# A minibinder for an IrrE N-terminal-like domain

The surface our binder covers combines an aromatic and hydrophobic stretch of helix, a neighbouring patch of charged side chains, and a loop at the edge. It belongs to an IrrE N-terminal-like domain-containing protein from an unclassified Armatimonadota bacterium.

Here is the target: MVQAPARGRVIWKGARAERALRQVRDRPELPLTTFDPSEVLEQMRIERVPEVTAPVPCFIGDISPLACILYDDEGSGTVLIHSLLNDPQTPLAVMKLIATHELLHLVARPEIIEGKSVSHPPAFRELERERCPEKLEAWTWIWDELGWYLSIDSDNERTYVRRGWREIPRRVQA

And here is the starting design, 66 residues long: MKKLSPEELTKIALIAFNMSGIHVEEVPEYAKELLEFEGGPEDSVDEVVELVKKIKKSGKFKPLLS

Predicted structure:
């Protein structure tokens, strides 16, 4: 297990995260997007985050955050994408943001600052600003179109999908 | 000068907060970009920043969207 200070939103945070990974990996959803999330993730690895030298698996499922990466024992990880994003209307820009963001967690790890785990330390944020031009377009779309399903947990630096989200109808385009 | 509704300001705050990685010190820069992008008044940046501080202080925030 990790001997360094505790990591922010990563895998060792308990049985809940491990159970979610097992469920999603065992029964992944098929992509309904206009792109293949695994292909976009590999493209972003090669083009933007070449420090990550091996392909990173990607699965879609009912997790809690909008997306996350769960570290493995080998120092790499697995990217999980919430089912909410598994929709033909999800823009490529959103997947590029997620892919770049989650891969950067493998380059700029969470830090302990003043006794608290910080998932997005300054080093991480600098890299994301440099390597992810889609942040404005992607986050604008996410809140414009998906805001009804979302909440923020600032203590854990995460945007979460509300429980019961499947019961909330998608908005019909006016 | 167009005044933004509370709902519009909240959305801009949520977007800026997410772009900042939930670090309030970077929010003014992103709020400015968002207000320029949306055509909103530049003097709303301070309102956006104060709203983000309230969101962060609450710990967990569910936006009230109609």
């Amino acid at each position: 297990m990790v001997q360094a200070p505790a990591r922010g939103r990563v895998i060792w945070k308990g049985a809940r995260a491990e159970r979610a990974l097992r469920q999603v990996r065992d029964r992944p959803e098929l992509p309904l997007t206009t792109f293949d999330p695994s292909e976009v993730l590999e493209q972003m690895r090669i083009e933007r985050v070449p420090e990550v030298t091996a392909p990173v698996p990607c699965f879609i499922g009912d997790i809690s955050p909008l997306a996350c990466i769960l570290y493995d024992d080998e120092g790499s990880g697995t990217v999980l994408i919430h089912s909410l994003l598994n929709d033909p209307q999800t823009p490529l820009a959103v997947m590029k943001l997620i892919a770049t963001h989650e891969l950067l967690h493998l380059v700029a790890r969470p830090e302990i600052i003043e006794g608290k785990s910080v998932s997005h330390p300054p080093a991480f944020r600098e890299l994301e600003r440099e390597r992810c031009p889609e942040k404005l377009e992607a986050w604008t779309w996410i809140w414009d179109e998906l805001g009804w399903y979302l909440s923020i947990d600032s203590d854990n630096e995460r945007t979460y999908v509300r429980r019961g989200w499947r019961e909330i109808p998608r908005r019909v385009q006016a | 000068m167009k005044k933004l509704s509370p709902e519009e300001l909240t959305k801009i705050a949520l977007i800026a907060f997410n772009m900042s990685g939930i670090h309030v010190e970077e929010v003014p820069e992103y709020a400015k970009e968002l207000l320029e992008f949306e055509g909103g008044p530049e003097d709303s940046v301070d309102e956006v920043v104060e709203l983000v501080k309230k969101i962060k202080k609450s710990g967990k925030f569910k936006p009230l969207l109609s």

All the structures and binding effects we discuss are computed, and would need experiments to confirm them.

At the outset, the binder's first helix lies against target Trp139, Thr140 and Trp143. Its second helix faces target Arg125, Arg129 and Leu136, and its C-terminal loop runs beside target Ile152 to Ser154. Every mutation is in the binder, and each trial is compared with the current lead, the best design up to that point.

## The binder's loops

We begin with P63N, and the modelled interaction gets stronger. The proline in the C-terminal loop rested against target Trp143 and made a backbone hydrogen bond to Arg162, whereas asparagine only grazes Gly147 and Arg162. Elsewhere, binder Gly21 and His23 gain hydrogen bonds to target His120 and Glu157, and binder Ile22 meets target Ile152. Removing the rigid proline may let the binder settle differently. This becomes the current lead.

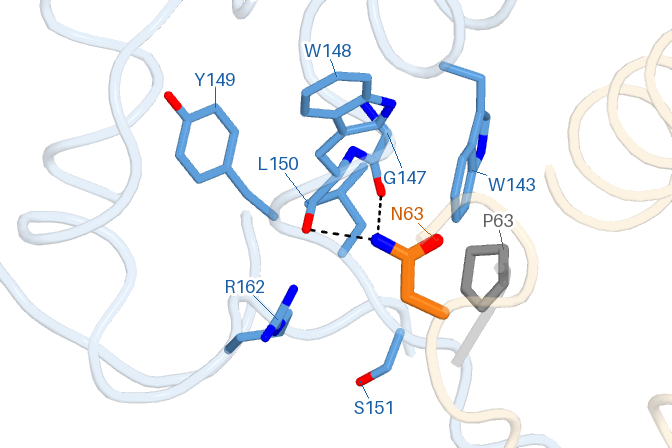
P63N near target Trp143, Gly147 and Arg162, with the old side chain gray, the new one orange and target residues blue. These views use one predicted model apiece and draw its polar contacts as dashes; only those that persist from model to model count as bonds in the text.

Trial 2, G21N/K62R, strengthens the modelled interaction again. In the loop after the first helix, glycine offered a backbone hydrogen bond to target His120. Asparagine lies against that histidine and hydrogen-bonds to Glu128. Position 62 goes from skimming target Ser151 to sitting near the like charge of Arg162. The asparagine looks the likelier contributor, but the two are not separated, and both carry forward.

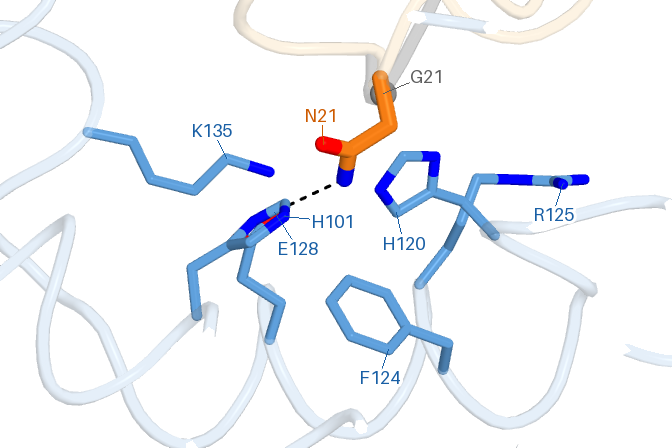
G21N among target His120, Arg125 and Glu128.

With N21K/F61L, the modelled interaction becomes much weaker. Lysine trades the hydrogen bond to target Glu128 for a salt bridge and reaches His101 and Arg125, but it also approaches the positive Lys135. Leu61 keeps the phenylalanine's backbone hydrogen bond to target Ile152. Charge repulsion or the loss of the aromatic ring could be responsible, and we keep neither mutation.

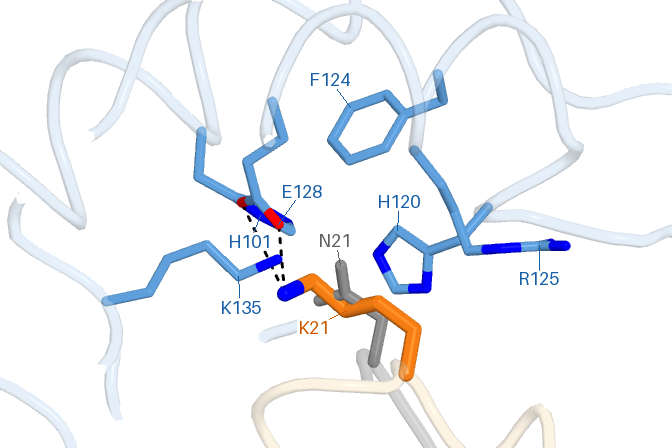
N21K among target His101, His120, Glu128 and Lys135.

## The helices and the loop between them

Trial 4 is E33Q, which leaves the modelled interaction essentially unchanged. The second-helix glutamate leaned on target Leu136, and glutamine only brushes it. Neither that contact nor the charge seems to matter much, so the current lead stands.

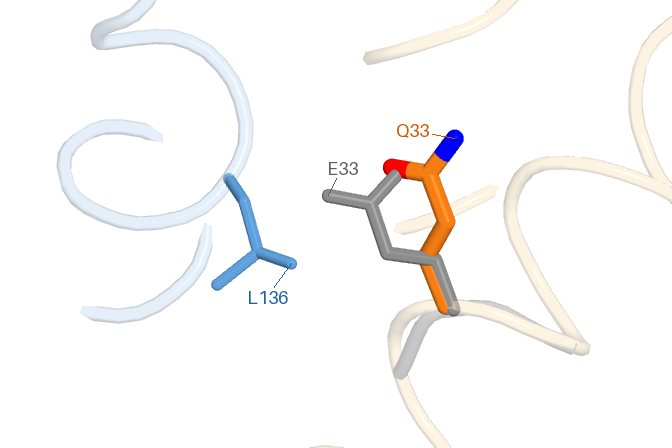
E33Q beside target Leu136.

Next comes M19L, and the modelled interaction weakens sharply. Methionine, at the end of the first helix, fitted against target Lys135, Leu136 and Trp139, with a backbone hydrogen bond to Lys135. The leucine variant cannot be placed reliably on the target. Both residues are hydrophobic, so shape is the probable issue: a flexible, unbranched chain may fit where a branched one cannot. Methionine stays.

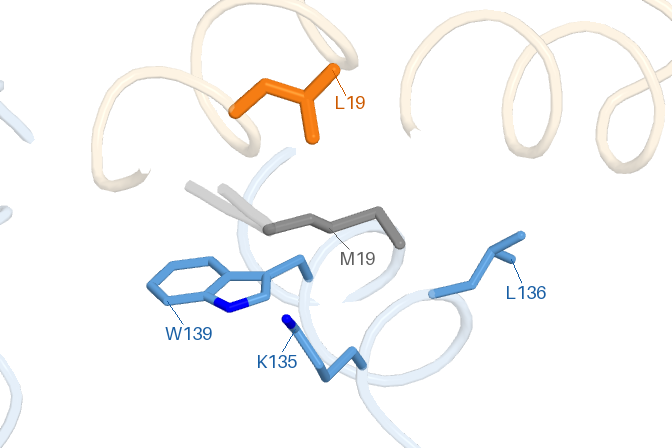
M19L by target Lys135, Leu136 and Trp139, with the variant laid onto the earlier pose.

N21E/E29K makes the modelled interaction far weaker. Glu21 hydrogen-bonds to target His120, but now presents a negative charge to Glu128, the asparagine's former partner. On the second helix, Glu29 had no persistent contact, and lysine puts a positive charge near target Arg129. Either repulsion could hurt, and the pair is dropped.

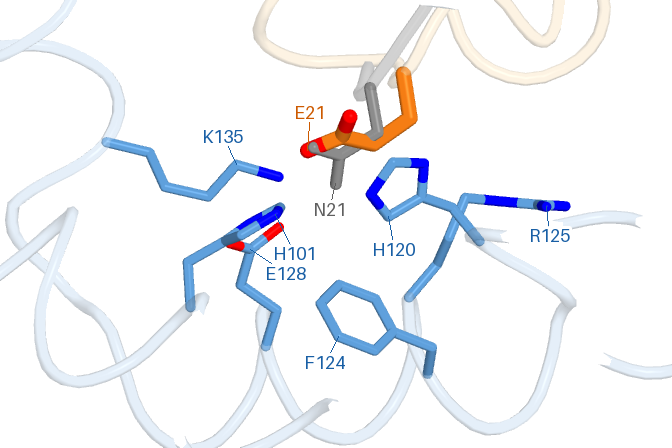
N21E near target His120, Arg125 and Glu128.

For E25D in trial 7, the modelled interaction holds level. The shorter acid on the second helix loses the salt bridge to target Arg125 and hardly reaches it, while binder Arg62 picks up target Tyr160. That salt bridge appears dispensable, but with nothing gained overall we retain glutamate.

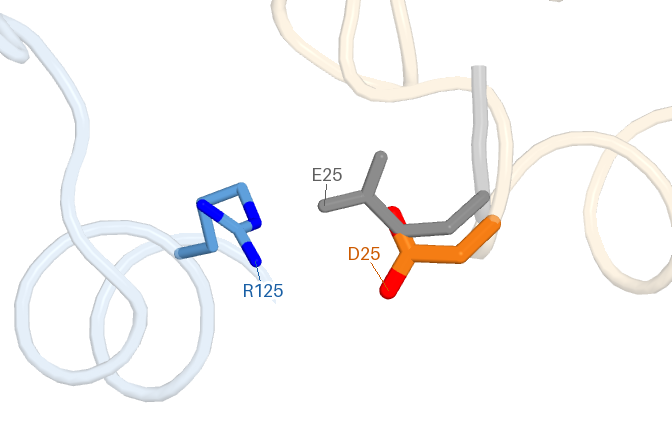
E25D beside target Arg125.

Trial 8 combines N18M/N21Q, giving a much weaker modelled interaction. Asn18, in the first helix, touched target Trp139 and Trp143 and hydrogen-bonded to Thr159; methionine contacts Thr140 and Trp143 instead. Gln21 leaves target His120 and Glu128 for Trp139. The whole binder shifts, and although the second helix gains contacts, binder Lys11, Leu14 and Ile15 lose theirs with target Asp144, Trp143 and Trp139, respectively. The longer side chains may unseat the first helix. Neither is kept.

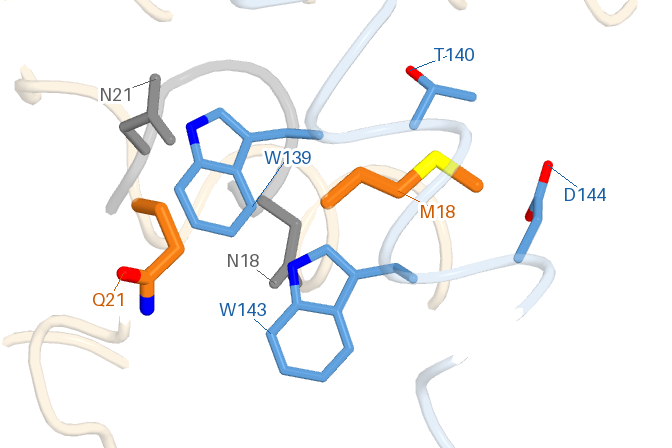
N18M/N21Q near target Trp139, Thr140 and Trp143, with the old binder laid onto the new pose.

After I22Y, the modelled interaction is about as strong as before. This loop position exchanges target Ser154 and Glu157 for His120, and binder Lys60 gains a salt bridge to target Asp153. There seems to be room for a ring here but no net benefit, so isoleucine remains.

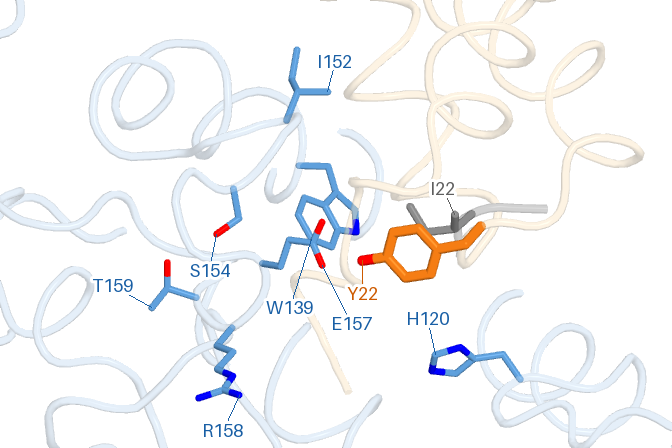
I22Y among target His120, Ser154 and Glu157.

## The C-terminal loop and the first helix's surroundings

K60Q, our tenth trial, makes no real difference to the modelled interaction. Lysine lay against target Asp153, while glutamine finds no lasting partner. This loop contact apparently contributes little, and the current lead is unchanged.

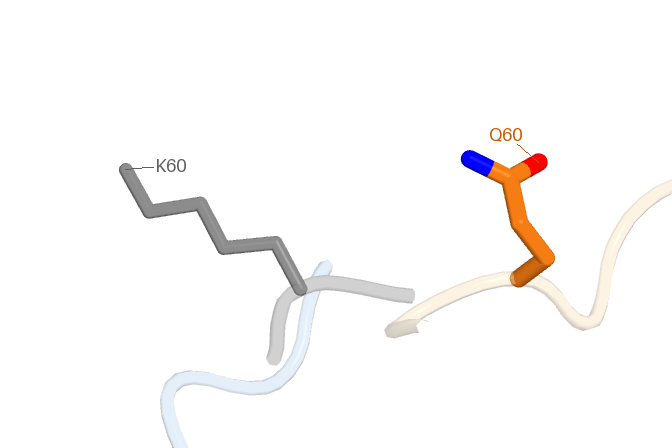
K60Q, with the old binder laid onto the new pose and no target residue close enough to draw.

The modelled interaction under N21R/F61L is far weaker. Like the asparagine, arginine touches target His120, and it adds a hydrogen bond to His101 and a salt bridge to Glu128. Leu61 keeps its backbone bond to target Ile152 and adds one to Ser151. These contacts do not explain the loss. Because trial 3 also contained F61L, we cannot simply blame the long, positive side chains at position 21. Both mutations are set aside.

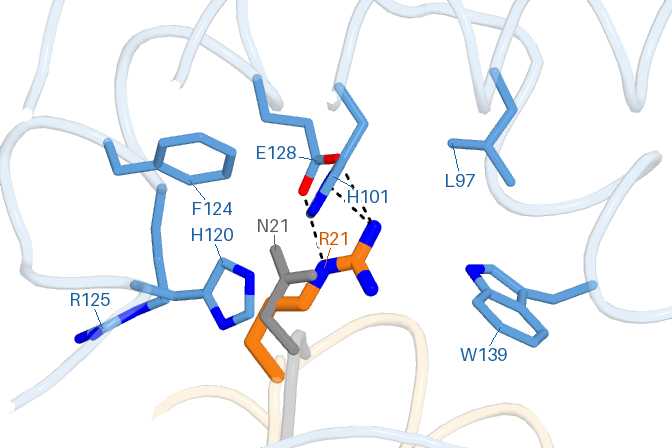
N21R among target His101, His120, Arg125 and Glu128.

Trial 12, N18E/M19L, greatly weakens the modelled interaction. Asn18 and Met19 both lay against target Trp139, and without them no dependable binding arrangement emerges. M19L did this alone, so we learn little about the glutamate, and we keep neither.

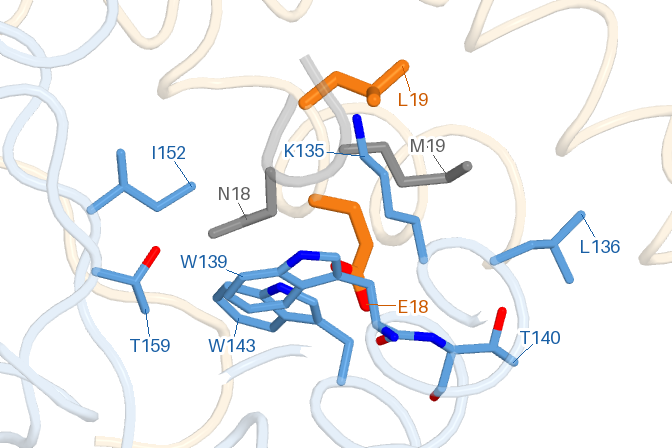
N18E/M19L near target Lys135, Trp139 and Thr159, with the variant laid onto the earlier pose.

With R62N, the modelled interaction stays about the same. Asparagine removes the like charge near target Arg162 and makes only glancing contact with Ser151. The arginine remains in the current lead, though its apparent dispensability hints that G21N supplied the gain in trial 2.

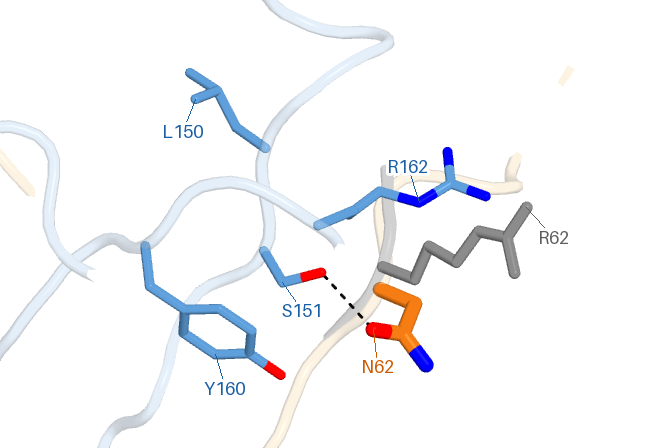
R62N near target Ser151, Tyr160 and Arg162.

Then we have E25F/G59E, where the modelled interaction weakens substantially. Position 25 loses its salt bridge to target Arg125, position 59 loses its backbone hydrogen bond to Ser154, and neither new residue finds a stable partner. Binder His23 also lets go of the backbone of target His120. Since E25D gave up the salt bridge harmlessly, the bulky phenylalanine or the loss of glycine's flexibility is a likelier cause. The pair is discarded.

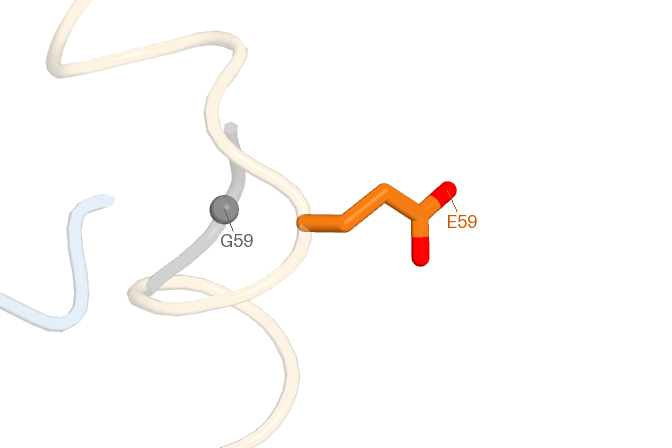
G59E, with the old binder laid onto the new pose and no target residue near enough to show.

I15F/K60Y produces a large drop in the strength of the modelled interaction. Ile15 nestled among target Trp139, Thr140 and Trp143, and Lys60 touched Asp153; the variant has no trustworthy placement. Position 60 tolerated glutamine, so suspicion falls on a phenylalanine crowding the tryptophans, although the tyrosine is not cleared. Neither carries forward.

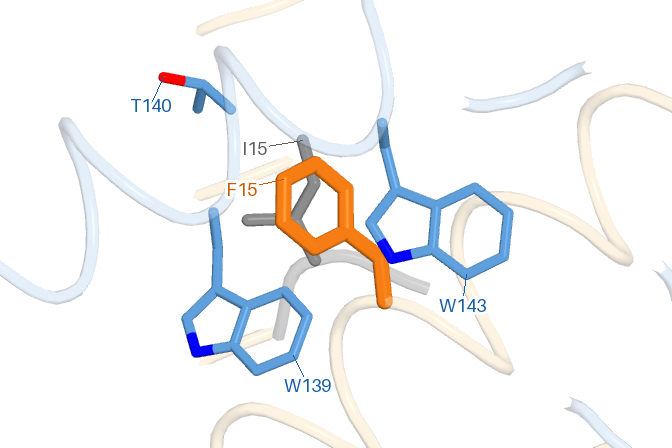
I15F against target Trp139, Thr140 and Trp143.

In trial 16, N21L alone makes the modelled interaction much weaker. Leucine is close to asparagine in size, but its side chain cannot hydrogen-bond, and it abandons target His120 and Glu128 for Trp139. This is our most direct evidence that the asparagine's polar contacts help position the loop, and it stays.

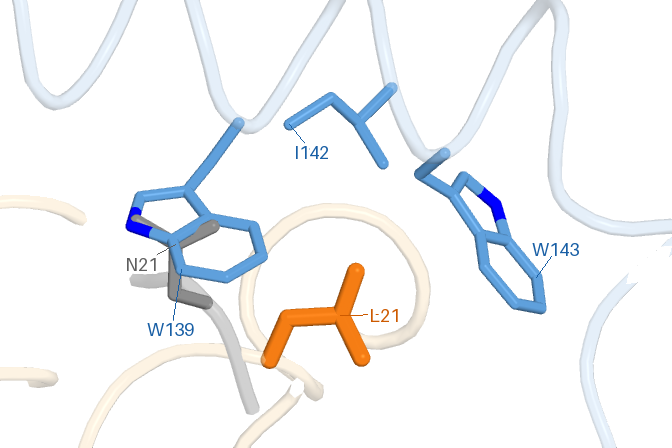
N21L near target Trp139, Ile142 and Trp143, with the old binder laid onto the new pose.

N18D/I22G leaves the modelled interaction roughly where it was. Aspartate stays against target Trp139 and hydrogen-bonds to Trp143 instead of Thr159. Glycine gives up the contacts with target Ser154 and Glu157, while binder Phe61 gains contact with target Ile152. A short polar residue seems sufficient at 18, and position 22 looks permissive. The current lead stands.

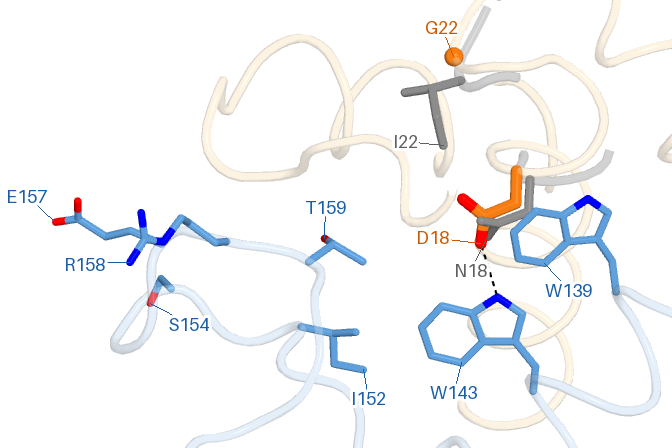
N18D/I22G near target Trp139, Trp143, Ser154 and Glu157.

## The second helix at target Leu136

Trial 18 is L34V/F37H, and the modelled interaction gets stronger. Both second-helix positions touch target Leu136 before and after, now with a smaller aliphatic residue and a smaller, more polar ring. Binder Glu33 loses its contact with that leucine, and binder Arg62 gains target Tyr160. Less bulk may let the helix sit more comfortably, though the contacts give no clear explanation and neither mutation is tested alone. This is the new current lead.

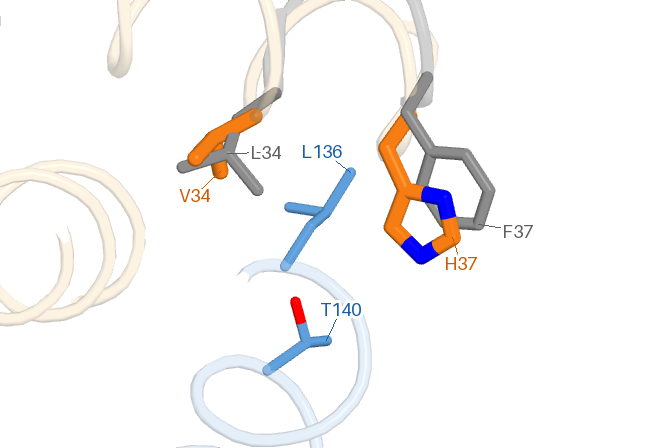
L34V/F37H beside target Leu136 and Thr140.

On that background, E33N has no appreciable effect on the modelled interaction. Old and new side chains both just skim target Leu136, while binder Lys11 gains contact with target Trp143. Position 33 again looks peripheral, and glutamate stays.

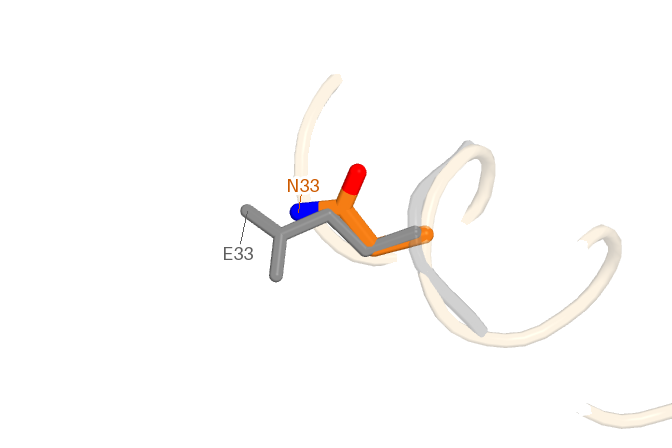
E33N, with no target residue close enough to draw.

## The whole interface

The best design overall comes from trial 18 and carries G21N/L34V/F37H/K62R/P63N. Its modelled interaction is far stronger than the starting design's, and its interface is predicted with confidence.

Its sequence is: MKKLSPEELTKIALIAFNMSNIHVEEVPEYAKEVLEHEGGPEDSVDEVVELVKKIKKSGKFRNLLS

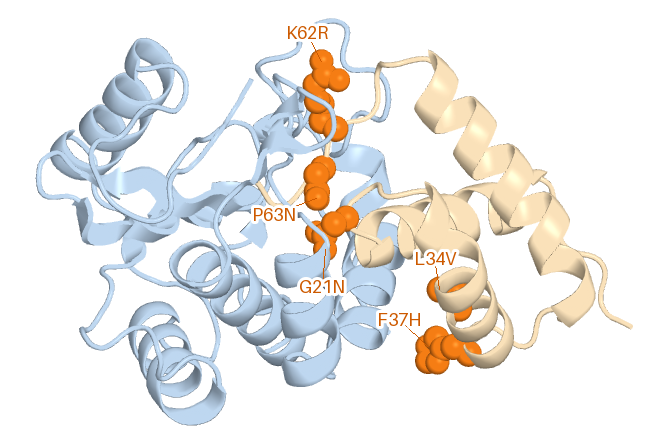
The final complex, with the target pale blue, the binder pale orange and side chains that differ from the start as orange spheres.

In this model the binder's tail also lies differently, though its last residues are unmutated. Binder Leu64 meets target Trp139, Trp143 and Tyr160, binder Leu65 reaches target Leu97 and Ile98, and binder Ser66 makes backbone hydrogen bonds to target Ala67, His101 and His105. No trial tests these tail residues directly.

So what does this target want? The predictions favor a closely fitted first helix, with aliphatic Leu14 and Ile15 against the target's Trp139 and Trp143 surface, unbranched Met19 beside target Lys135 and Leu136, and a short polar residue at 18. Binder Lys11 adds a salt bridge to target Asp144. They favor a small, neutral hydrogen-bonding residue at 21, with asparagine linking target His120 and Glu128, while binder His23 and Glu26 engage target Arg125. Against target Leu136, they prefer the smaller Val34 and His37 as a pair, and at 63 they prefer asparagine to proline.

Binder positions 22, 25, 33, 60 and 62 each accept some change with little predicted effect. The predictions argue against leucine at 19 or 21 and, on the less certain evidence of paired mutations, against long or charged residues at 21, extra bulk at 15, and replacing Gly59 or Phe61.